# Antibody variants against a bacterial reverse transcriptase

The target is an RNA-directed DNA polymerase (reverse transcriptase) from Enterobacterales, possibly a single domain of it.

Target sequence: MNFLPAISARAAKAIRQTVRGWDLSHKTPLSLEVMARWLNPMLRGWIKYYGRFYRSAMGCIASHIDLHLAKWVARKYKRVHGSLAQAYEWLRRIQSAKPGLFAHWEICTRRERSTTRAG

Starting antibody Fv, with its heavy (HC) and light (LC) chains each numbered sequentially: VH: QVQLVQSGAEVKKPGSSVKVSCKASGYTSDFYGISWVRQAPGQGLEYLGIIYESLGYKNYNEKFKGRVTITADKSTSTAYMELSSLRSEDTAVYYCAREDDILSGDDGPMDVWGQGTMVTVSS VL: DVVMTQSPLSLPVTLGQPASISCRSSQSLLDSDGNNYLYWFQQRPGQSPRRLIYKGSNRDSGVPDRFSGSGSGTDFTLKISRVEAEDVGVYYCMQYLKSPATFGQGTKLEIK

Backbone model:
């Protein structure tokens, strides 16, 4: 009998605090590629440590990271558009064209295909 | 070497339209924007609008809304600006300029300019 | 629209002497991210504009270090420490904080 272990609430909270601590909304001088090179080592580490056994937790973490990326887009390009919805649309188009840019996007792509299995 | 190469000079009659092309070369242009700026003879610079083709985005200066249309063809790396219902005061040099690439850029707008296209509207 | 006002509009300068161009905006160009969305362009006779300075004070690659940008908020200055013959042309400031992007009237720099 195989159970997928749950990520602890403490570990999940620590990861979210780390993402918040990156302060991406104030990194508007950086390009998206520079941010990806900066963040990917940690993202790969989390995927390696948690991704085998904590797939639903990785989906939540990936969505949290994308929220902060969307806020970065919205702030850096607010003169062109000013909505978080438009910022997510930009990110989705970039992700579609460059699914390997951020390490978590490959996981998020598989997760977003559809699931009828809650859990 | 990054270049924006524009189509040649045009002479038009009032009431007609003009379509200026801007071909990008020397870089991957998947996520660069292209903006358009004009300059009447002896005058300053005036912004027309912008396209980010791969991001599905366009925006126009409201002054020209309804007369300006900006498009792009990703397969040829070419942007186009069409100005309709031409008047004599539309006589100007029309420039395209590169907008920051969200992937690799961090320096802001209009870092590379085309050579300009003279459009003369004579009645 | 944000109004950009340059002074002087005509600037005759002796070779080797400094030049200073002022640009004032009708609204602050300092955004909450700490950047000033103000840009300087040079247009030599018969040429396309060339960006010199981005975000108020950052020199573009290939721009000589005799060019510098300063200022914040509503008041900005472009300085040329020692004018050379190749610096002849028209200089424009531009704001890119509020749509549409708007330019100053231009400052024509000439060698007297």
């Amino acid at each position: 009998m195989n159970f997928l272990p749950a990520i602890s609430a403490r570990a999940a909270k620590a990861i979210r605090q780390t993402v918040r601590g990156w302060d991406l909304s104030h990194k508007t001088p950086l390009s998206l590629e520079v941010m990806a090179r900066w963040l990917n080592p940690m993202l790969r580490g989390w995927i390696k440590y948690y991704g085998r056994f904590y797939r639903s937790a990785m989906g939540c973490i990936a969505s949290h990271i994308d929220l902060h990326l969307a806020k970065w887009v919205a702030r850096k390009y607010k003169r062109v558009h000013g909505s978080l919805a438009q910022a997510y649309e930009w990110l989705r188009r970039i992700q579609s064209a460059k699914p390997g840019l951020f390490a978590h996007w490959e996981i998020c792509t598989r997760r977003e295909r559809s699931t009828t299995r809650a859990g | 070497q990054v270049q924006l190469v524009q189509s040649g000079a045009e002479v038009k009659k009032p009431g007609s339209s003009v379509k200026v092309s801007c071909k990008a070369s020397g870089y991957t242009s998947d996520f660069y924007g292209i903006s358009w700026v004009r300059q009447a003879p002896g005058q300053g610079l005036e912004y027309l609008g912008i396209i980010y083709e791969s991001l599905g985005y366009k925006n126009y200066n409201e002054k020209f809304k309804g007369r300006v249309t900006i498009t792009a063809d990703k397969s040829t790396s070419t942007a186009y600006m069409e100005l309709s219902s031409l008047r004599s005061e539309d006589t100007a040099v029309y420039y395209c300029a590169r907008e920051d690439d969200i992937l690799s850029g961090d320096d802001g707008p209009m870092d590379v300019w085309g050579q300009g296209t003279m459009v003369t509207v004579s009645s | 629209d944000v109004v950009m006002t340059q002074s002087p509009l005509s600037l005759p300068v002796t070779l080797g002497q400094p030049a200073s161009i002022s640009c004032r905006s009708s609204q602050s160009l300092l955004d909450s991210d700490g950047n000033n969305y103000l840009y300087w362009f040079q247009q030599r006779p018969g040429q396309s504009p060339r960006r010199l300075i981005y975000k108020g004070s950052n020199r573009d690659s290939g721009v000589p270090d005799r060019f510098s940008g300063s200022g914040s908020g509503t008041d900005f200055t472009l300085k040329i420490s020692r004018v050379e013959a190749e610096d002849v042309g028209v200089y424009y400031c531009m704001q890119y904080l509020k749509s549409p992007a708007t330019f100053g009237q231009g400052t024509k720099l000439e060698i007297k």

All structures and outcomes here are computed predictions, and none has been tested by experiment.

## HC Gly105 to Leu

Q: HC Gly105, in CDR-H3, only brushes target Ser31 and Lys76. If it becomes Leu, would you expect a stronger or weaker binder?

A: Much weaker, by prediction. The mutant cannot be placed reliably on the target. The loop may need glycine's flexibility here, or lack room for leucine.

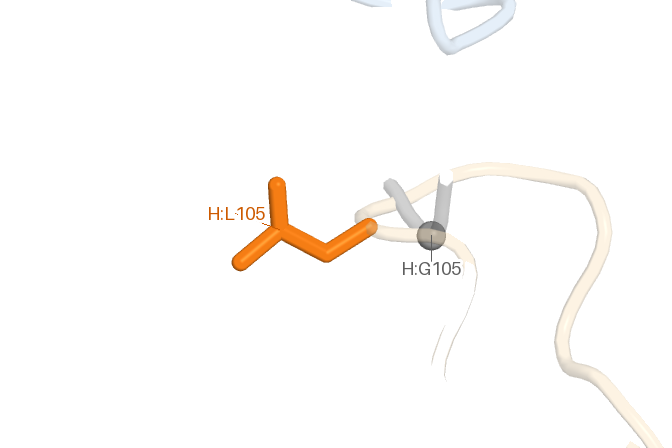
HC Gly105 to Leu, with the old residue gray and the new one orange; target residues, blue in close-ups, are too distant to be drawn here. Each close-up shows one of several predicted models, with close polar atoms joined by dashes; a bond that most other predictions lack is treated as absent in the text.

## HC Ile102 to Tyr

Q: HC Ile102, in CDR-H3, nestles among target Trp72, Val73, Tyr77, Trp90 and Ile94, and shares a backbone hydrogen bond with target Leu32. Is the Tyr mutant expected to bind worse?

A: Yes, it is predicted to bind far worse, and no convincing complex emerges. Tyrosine's large ring and polar hydroxyl probably fit this hydrophobic pocket poorly.

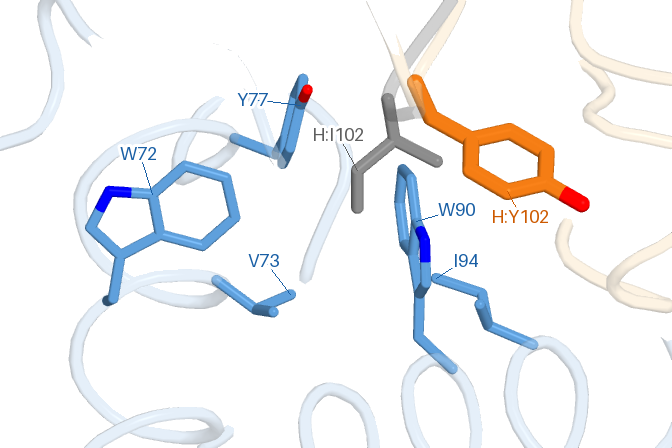
HC Ile102 to Tyr, with target Trp72, Val73, Tyr77, Trp90 and Ile94.

## HC Asp100 to Pro

Q: HC Asp100, in CDR-H3, grazes target Lys76 and Tyr77. How does a Pro mutant compare with the running best, which is still the starting design?

A: It probably outperforms it, and becomes the running best. The proline only skims target Tyr77, and HC Leu103 loses its backbone hydrogen bond with target Leu32, so contacts do not explain the gain. Proline may stiffen the loop in a useful shape.

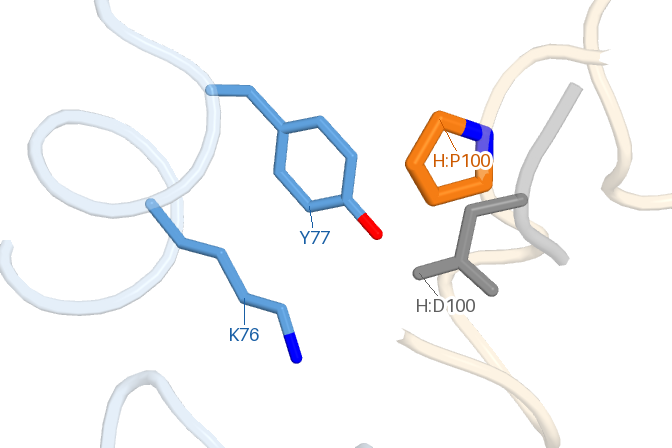
HC Asp100 to Pro, beside target Lys76 and Tyr77.

## HC Ser54 to Phe

Q: HC Ser54, in CDR-H2, has only marginal contact with target Arg93. Does mutating it to Phe impair predicted binding?

A: Yes, modelled binding is impaired, and serine stays. A backbone hydrogen bond links the new residue to target Arg93, but HC Leu103 loses contact with target Leu101. The bulky ring may shift how the antibody sits.

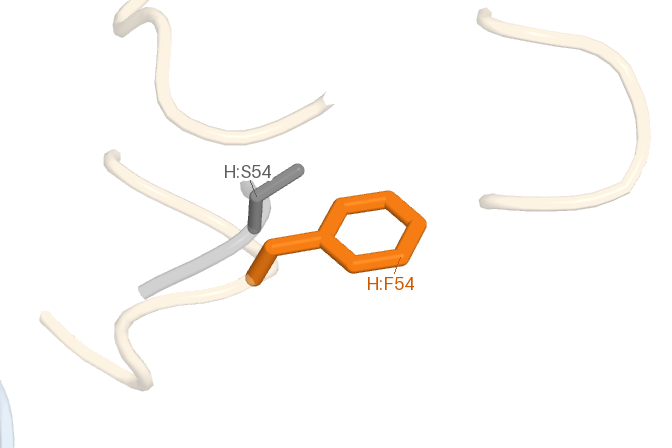
HC Ser54 to Phe, with no target residue near enough to draw.

## HC Leu103 to Asp

Q: HC Leu103, in CDR-H3, rests against target Glu33, Lys98 and Leu101, with backbone hydrogen bonds to target Ser31 and Glu33. With Asp here, would you predict a stronger or weaker binder?

A: The prediction is far weaker, with no dependable binding arrangement. Aspartate removes a hydrophobic surface and would bring a negative charge near target Glu33, both probably costly.

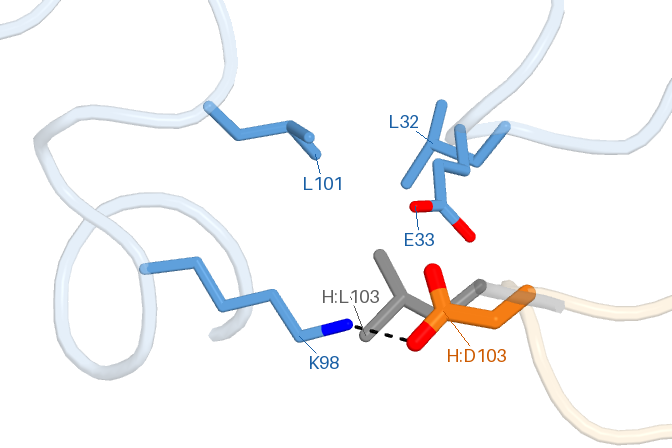
HC Leu103 to Asp, with target Leu32, Glu33, Lys98 and Leu101.

## HC Ile102 to Tyr, alongside HC Pro100

Q: In the running best, HC Ile102 keeps its pocket contacts and its bond with target Leu32, and adds a backbone hydrogen bond to target Tyr77. Is the Tyr mutant expected to bind worse in this setting?

A: Yes, it is again predicted to be far worse, and its position on the target is unresolved. HC Pro100 apparently does nothing to make room for the ring.

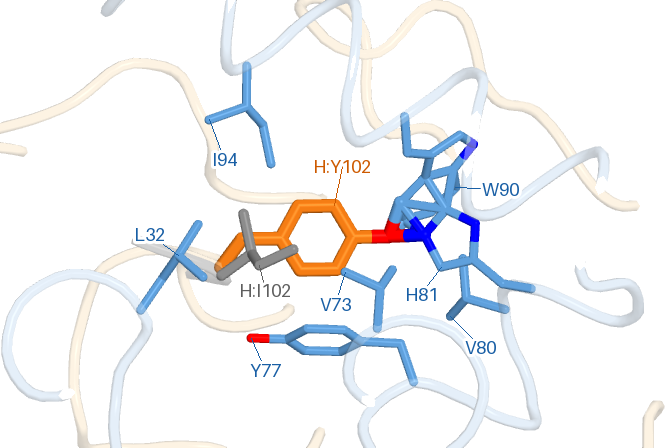
HC Ile102 to Tyr, with target Leu32, Val73, Tyr77, Val80, His81, Trp90 and Ile94.

## HC Asp101 to Pro

Q: HC Asp101, in CDR-H3, lightly touches target Tyr77. How does proline here fare against the running best?

A: It probably underperforms by a wide margin, giving no trustworthy complex. A second consecutive proline may bend the backbone so that HC Ile102 and Leu103 can no longer settle into place.

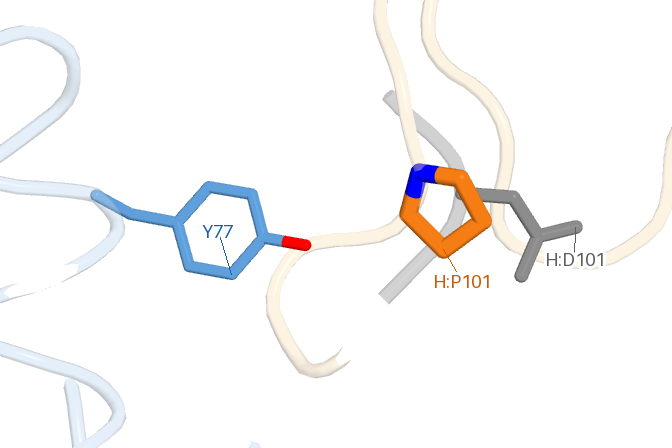
HC Asp101 to Pro, overlaid on the earlier design's pose, with target Tyr77.

## HC Ile102 to Val

Q: HC Ile102 fills the pocket of target Trp72, Val73, Tyr77, Trp90 and Ile94. Does trimming it to Val impair predicted binding?

A: No, computed binding is about the same, and the running best keeps isoleucine. Valine still meets target Tyr77, Trp90 and Ile94, though the other pocket contacts and the backbone hydrogen bonds drop away. HC Tyr52 gains contact with target Val80, which may compensate. The pocket seems to accept a slightly smaller aliphatic side chain.

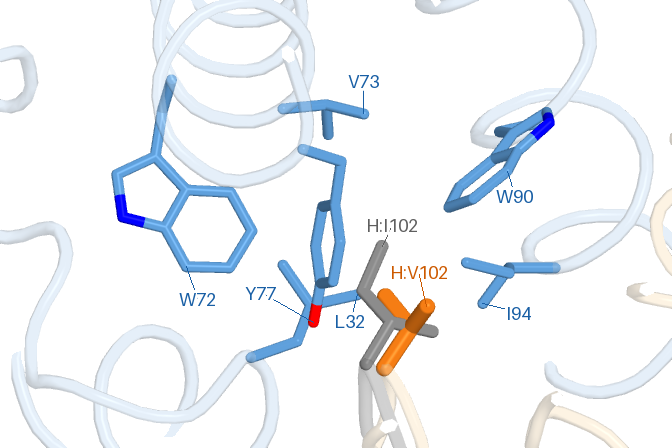
HC Ile102 to Val, with target Leu32, Trp72, Val73, Tyr77, Trp90 and Ile94.

## HC Phe31 to Asp

Q: HC Phe31, in CDR-H1, lies against Ile94 and Ala97 on a target helix. Would you expect Asp to make a stronger or weaker binder?

A: A much weaker one is predicted, with no clear docking position. A short, charged side chain is probably a poor cover for this nonpolar patch.

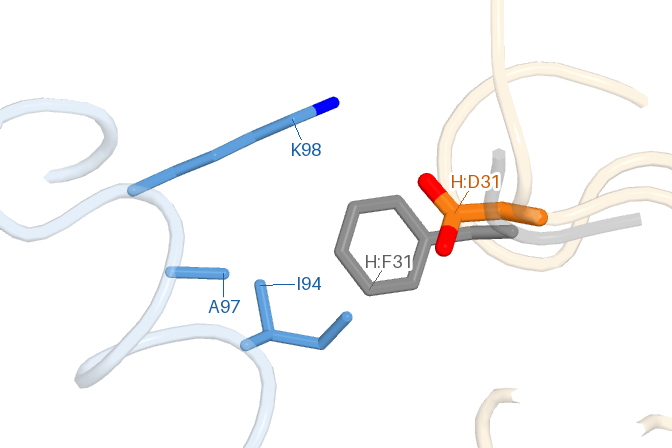
HC Phe31 to Asp, with target Ile94, Ala97 and Lys98.

## HC Ser104 to Thr

Q: HC Ser104, in CDR-H3, just reaches target Ser31 and Glu33. Is the Thr mutant expected to bind worse?

A: No, it is predicted to bind better, and the mutation joins HC Pro100 in the running best. Threonine makes the same faint contacts, but target Arg79 gains salt bridges with LC Asp31 and Asp33 and a hydrogen bond with LC Tyr37. The branched side chain may steady CDR-H3 and indirectly help the light chain engage.

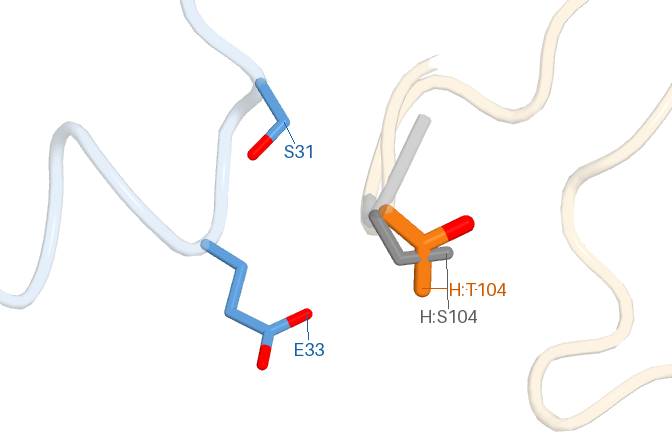
HC Ser104 to Thr, beside target Ser31 and Glu33.

## HC Asp111 to Ala

Q: HC Asp111, at the base of CDR-H3, has no lasting contact with the target. How does an Ala mutant compare with the running best?

A: It probably matches it, and is not carried forward. Alanine makes no consistent contact either, which suggests that this charge matters little to the interface.

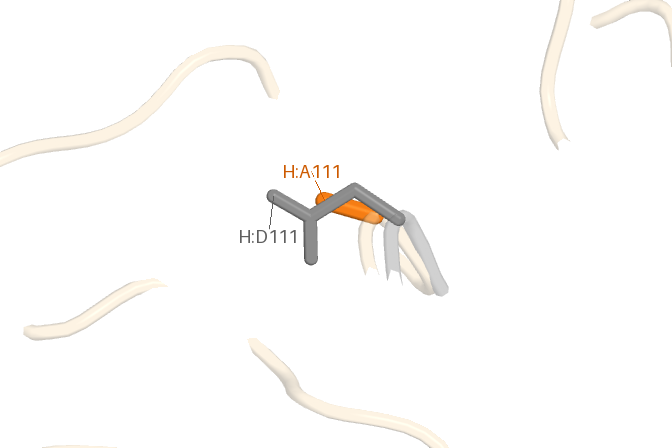
HC Asp111 to Ala, with no target residue close enough to show.

## HC Leu55 to Pro

Q: HC Leu55, in CDR-H2, leans on target Trp90 and Ile94. Does proline here impair predicted binding?

A: Yes, modelled binding is severely impaired, and no credible bound structure appears. Proline probably lacks the reach to cover these hydrophobic residues, and may also distort the loop.

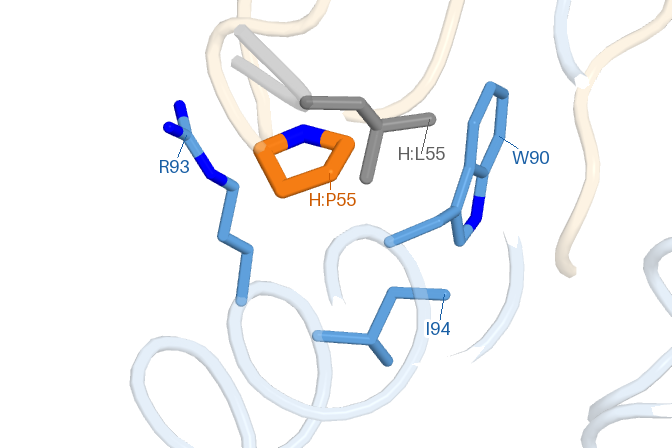
HC Leu55 to Pro, with target Trp90, Arg93 and Ile94.

## LC Ser32 to Gln

Q: LC Ser32, in CDR-L1, hydrogen-bonds to target Arg75. If it becomes Gln, would you expect a stronger or weaker binder?

A: Weaker, as modelled. Glutamine keeps the hydrogen bond, but LC Asp33 loses its salt bridge with target Arg79, and HC Phe31 loses contact with target Lys98. Fitting in the longer side chain may nudge the antibody out of position.

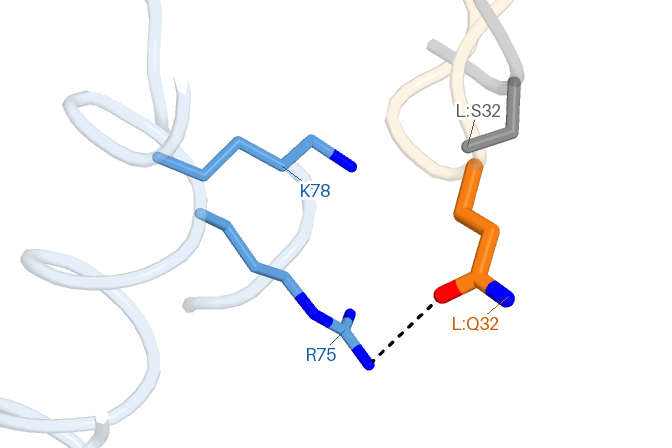
LC Ser32 to Gln, with target Arg75 and Lys78.

## HC Phe31 to Val

Q: HC Phe31 now sits against target Ile94 and Lys98. Is the Val mutant expected to bind worse?

A: Yes, far worse in the prediction, which leaves its placement uncertain. Since both valine and aspartate fare badly, the position probably needs phenylalanine's size or flat ring as well as its nonpolar character.

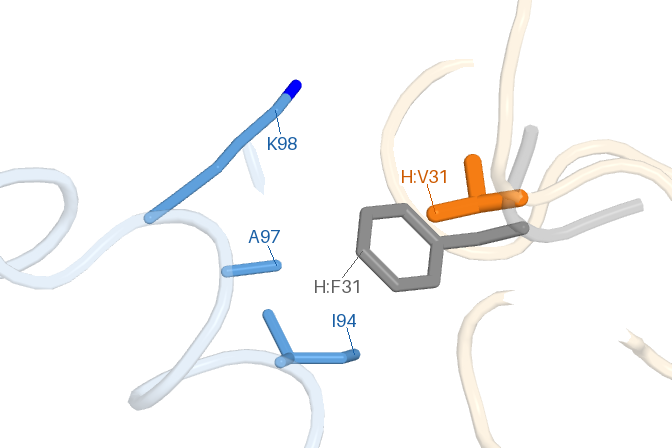
HC Phe31 to Val, with target Ile94, Ala97 and Lys98.

## HC Leu55 to Thr

Q: HC Leu55 covers target Trp90 and Ile94. How does a Thr mutant measure up to the running best?

A: It probably falls far short, with no well-defined complex. Threonine is shorter and more polar than leucine. It lacks proline's backbone constraint, so lost hydrophobic contact is the likelier cause common to both results.

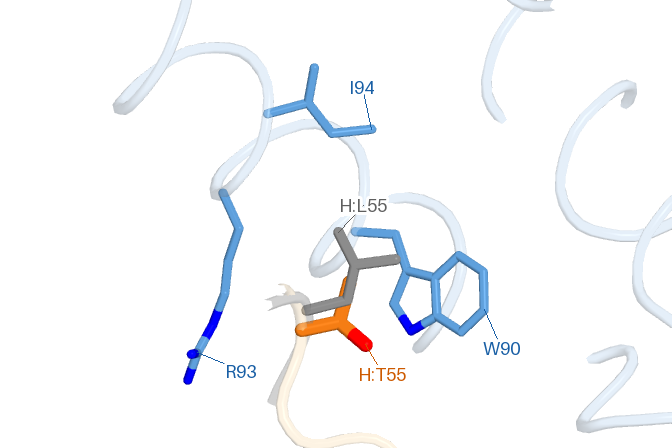
HC Leu55 to Thr, overlaid on the earlier design's pose, with target Trp90, Arg93 and Ile94.

## LC Tyr37 to Trp

Q: LC Tyr37, in CDR-L1, lies against target Arg79 and hydrogen-bonds to it. Does Trp impair predicted binding?

A: Yes, computed binding suffers, and tyrosine stays. Tryptophan contacts target Lys78 instead, which LC Leu97 now touches too, and LC Asp33 gains a salt bridge with target Arg75. HC Phe31 trades target Lys98 for Ala97, while HC Tyr57 loses target His81 and Gln86. The larger ring, lacking the hydroxyl, seems to rearrange the interface at a net cost.

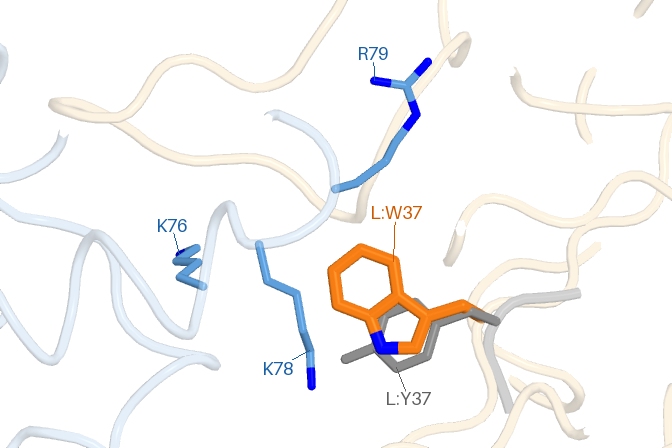
LC Tyr37 to Trp, with target Lys76, Lys78 and Arg79.

## The best design and what the target favors

The best design carries HC Asp100 to Pro and HC Ser104 to Thr. It is predicted to bind far better than the start, with moderate confidence in the modelled interface.

Final sequence: VH: QVQLVQSGAEVKKPGSSVKVSCKASGYTSDFYGISWVRQAPGQGLEYLGIIYESLGYKNYNEKFKGRVTITADKSTSTAYMELSSLRSEDTAVYYCAREPDILTGDDGPMDVWGQGTMVTVSS VL: DVVMTQSPLSLPVTLGQPASISCRSSQSLLDSDGNNYLYWFQQRPGQSPRRLIYKGSNRDSGVPDRFSGSGSGTDFTLKISRVEAEDVGVYYCMQYLKSPATFGQGTKLEIK

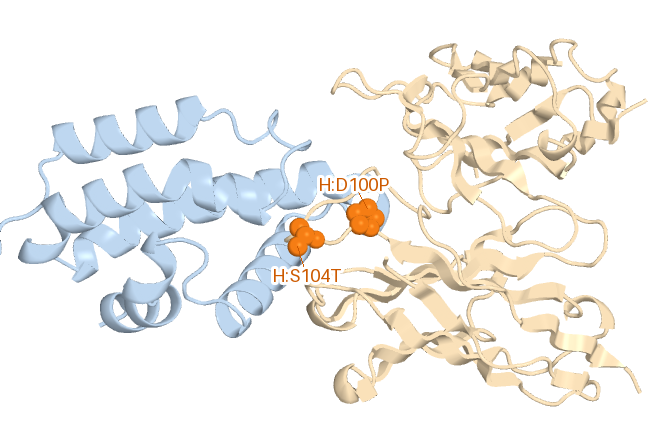
The final complex, with the target pale blue, the binder pale orange, and HC Pro100 and Thr104 as orange spheres.

The predictions favor a hydrophobic center built around target Trp90 and Ile94. HC position 102 suits a compact aliphatic side chain, Ile or Val, while HC position 31 favors the large ring of Phe, and HC positions 55 and 103 favor Leu. HC Tyr52 and Tyr57 also cover target Val80 and Trp90, though neither is varied here.

Beside this center, the models favor acidic and hydrogen-bonding partners for target Arg75, Lys78 and Arg79, supplied by LC Asp31, Ser32, Asp33 and Tyr37. In CDR-H3 they favor HC Pro100 and Thr104, which hardly touch the target and probably act through loop shape.

The predictions argue against charged or shortened side chains at HC position 31, Pro or Thr at HC position 55, and Asp at HC position 103. They also disfavor proline at HC position 101 and extra bulk at HC positions 54, 102 and 105 or LC positions 32 and 37.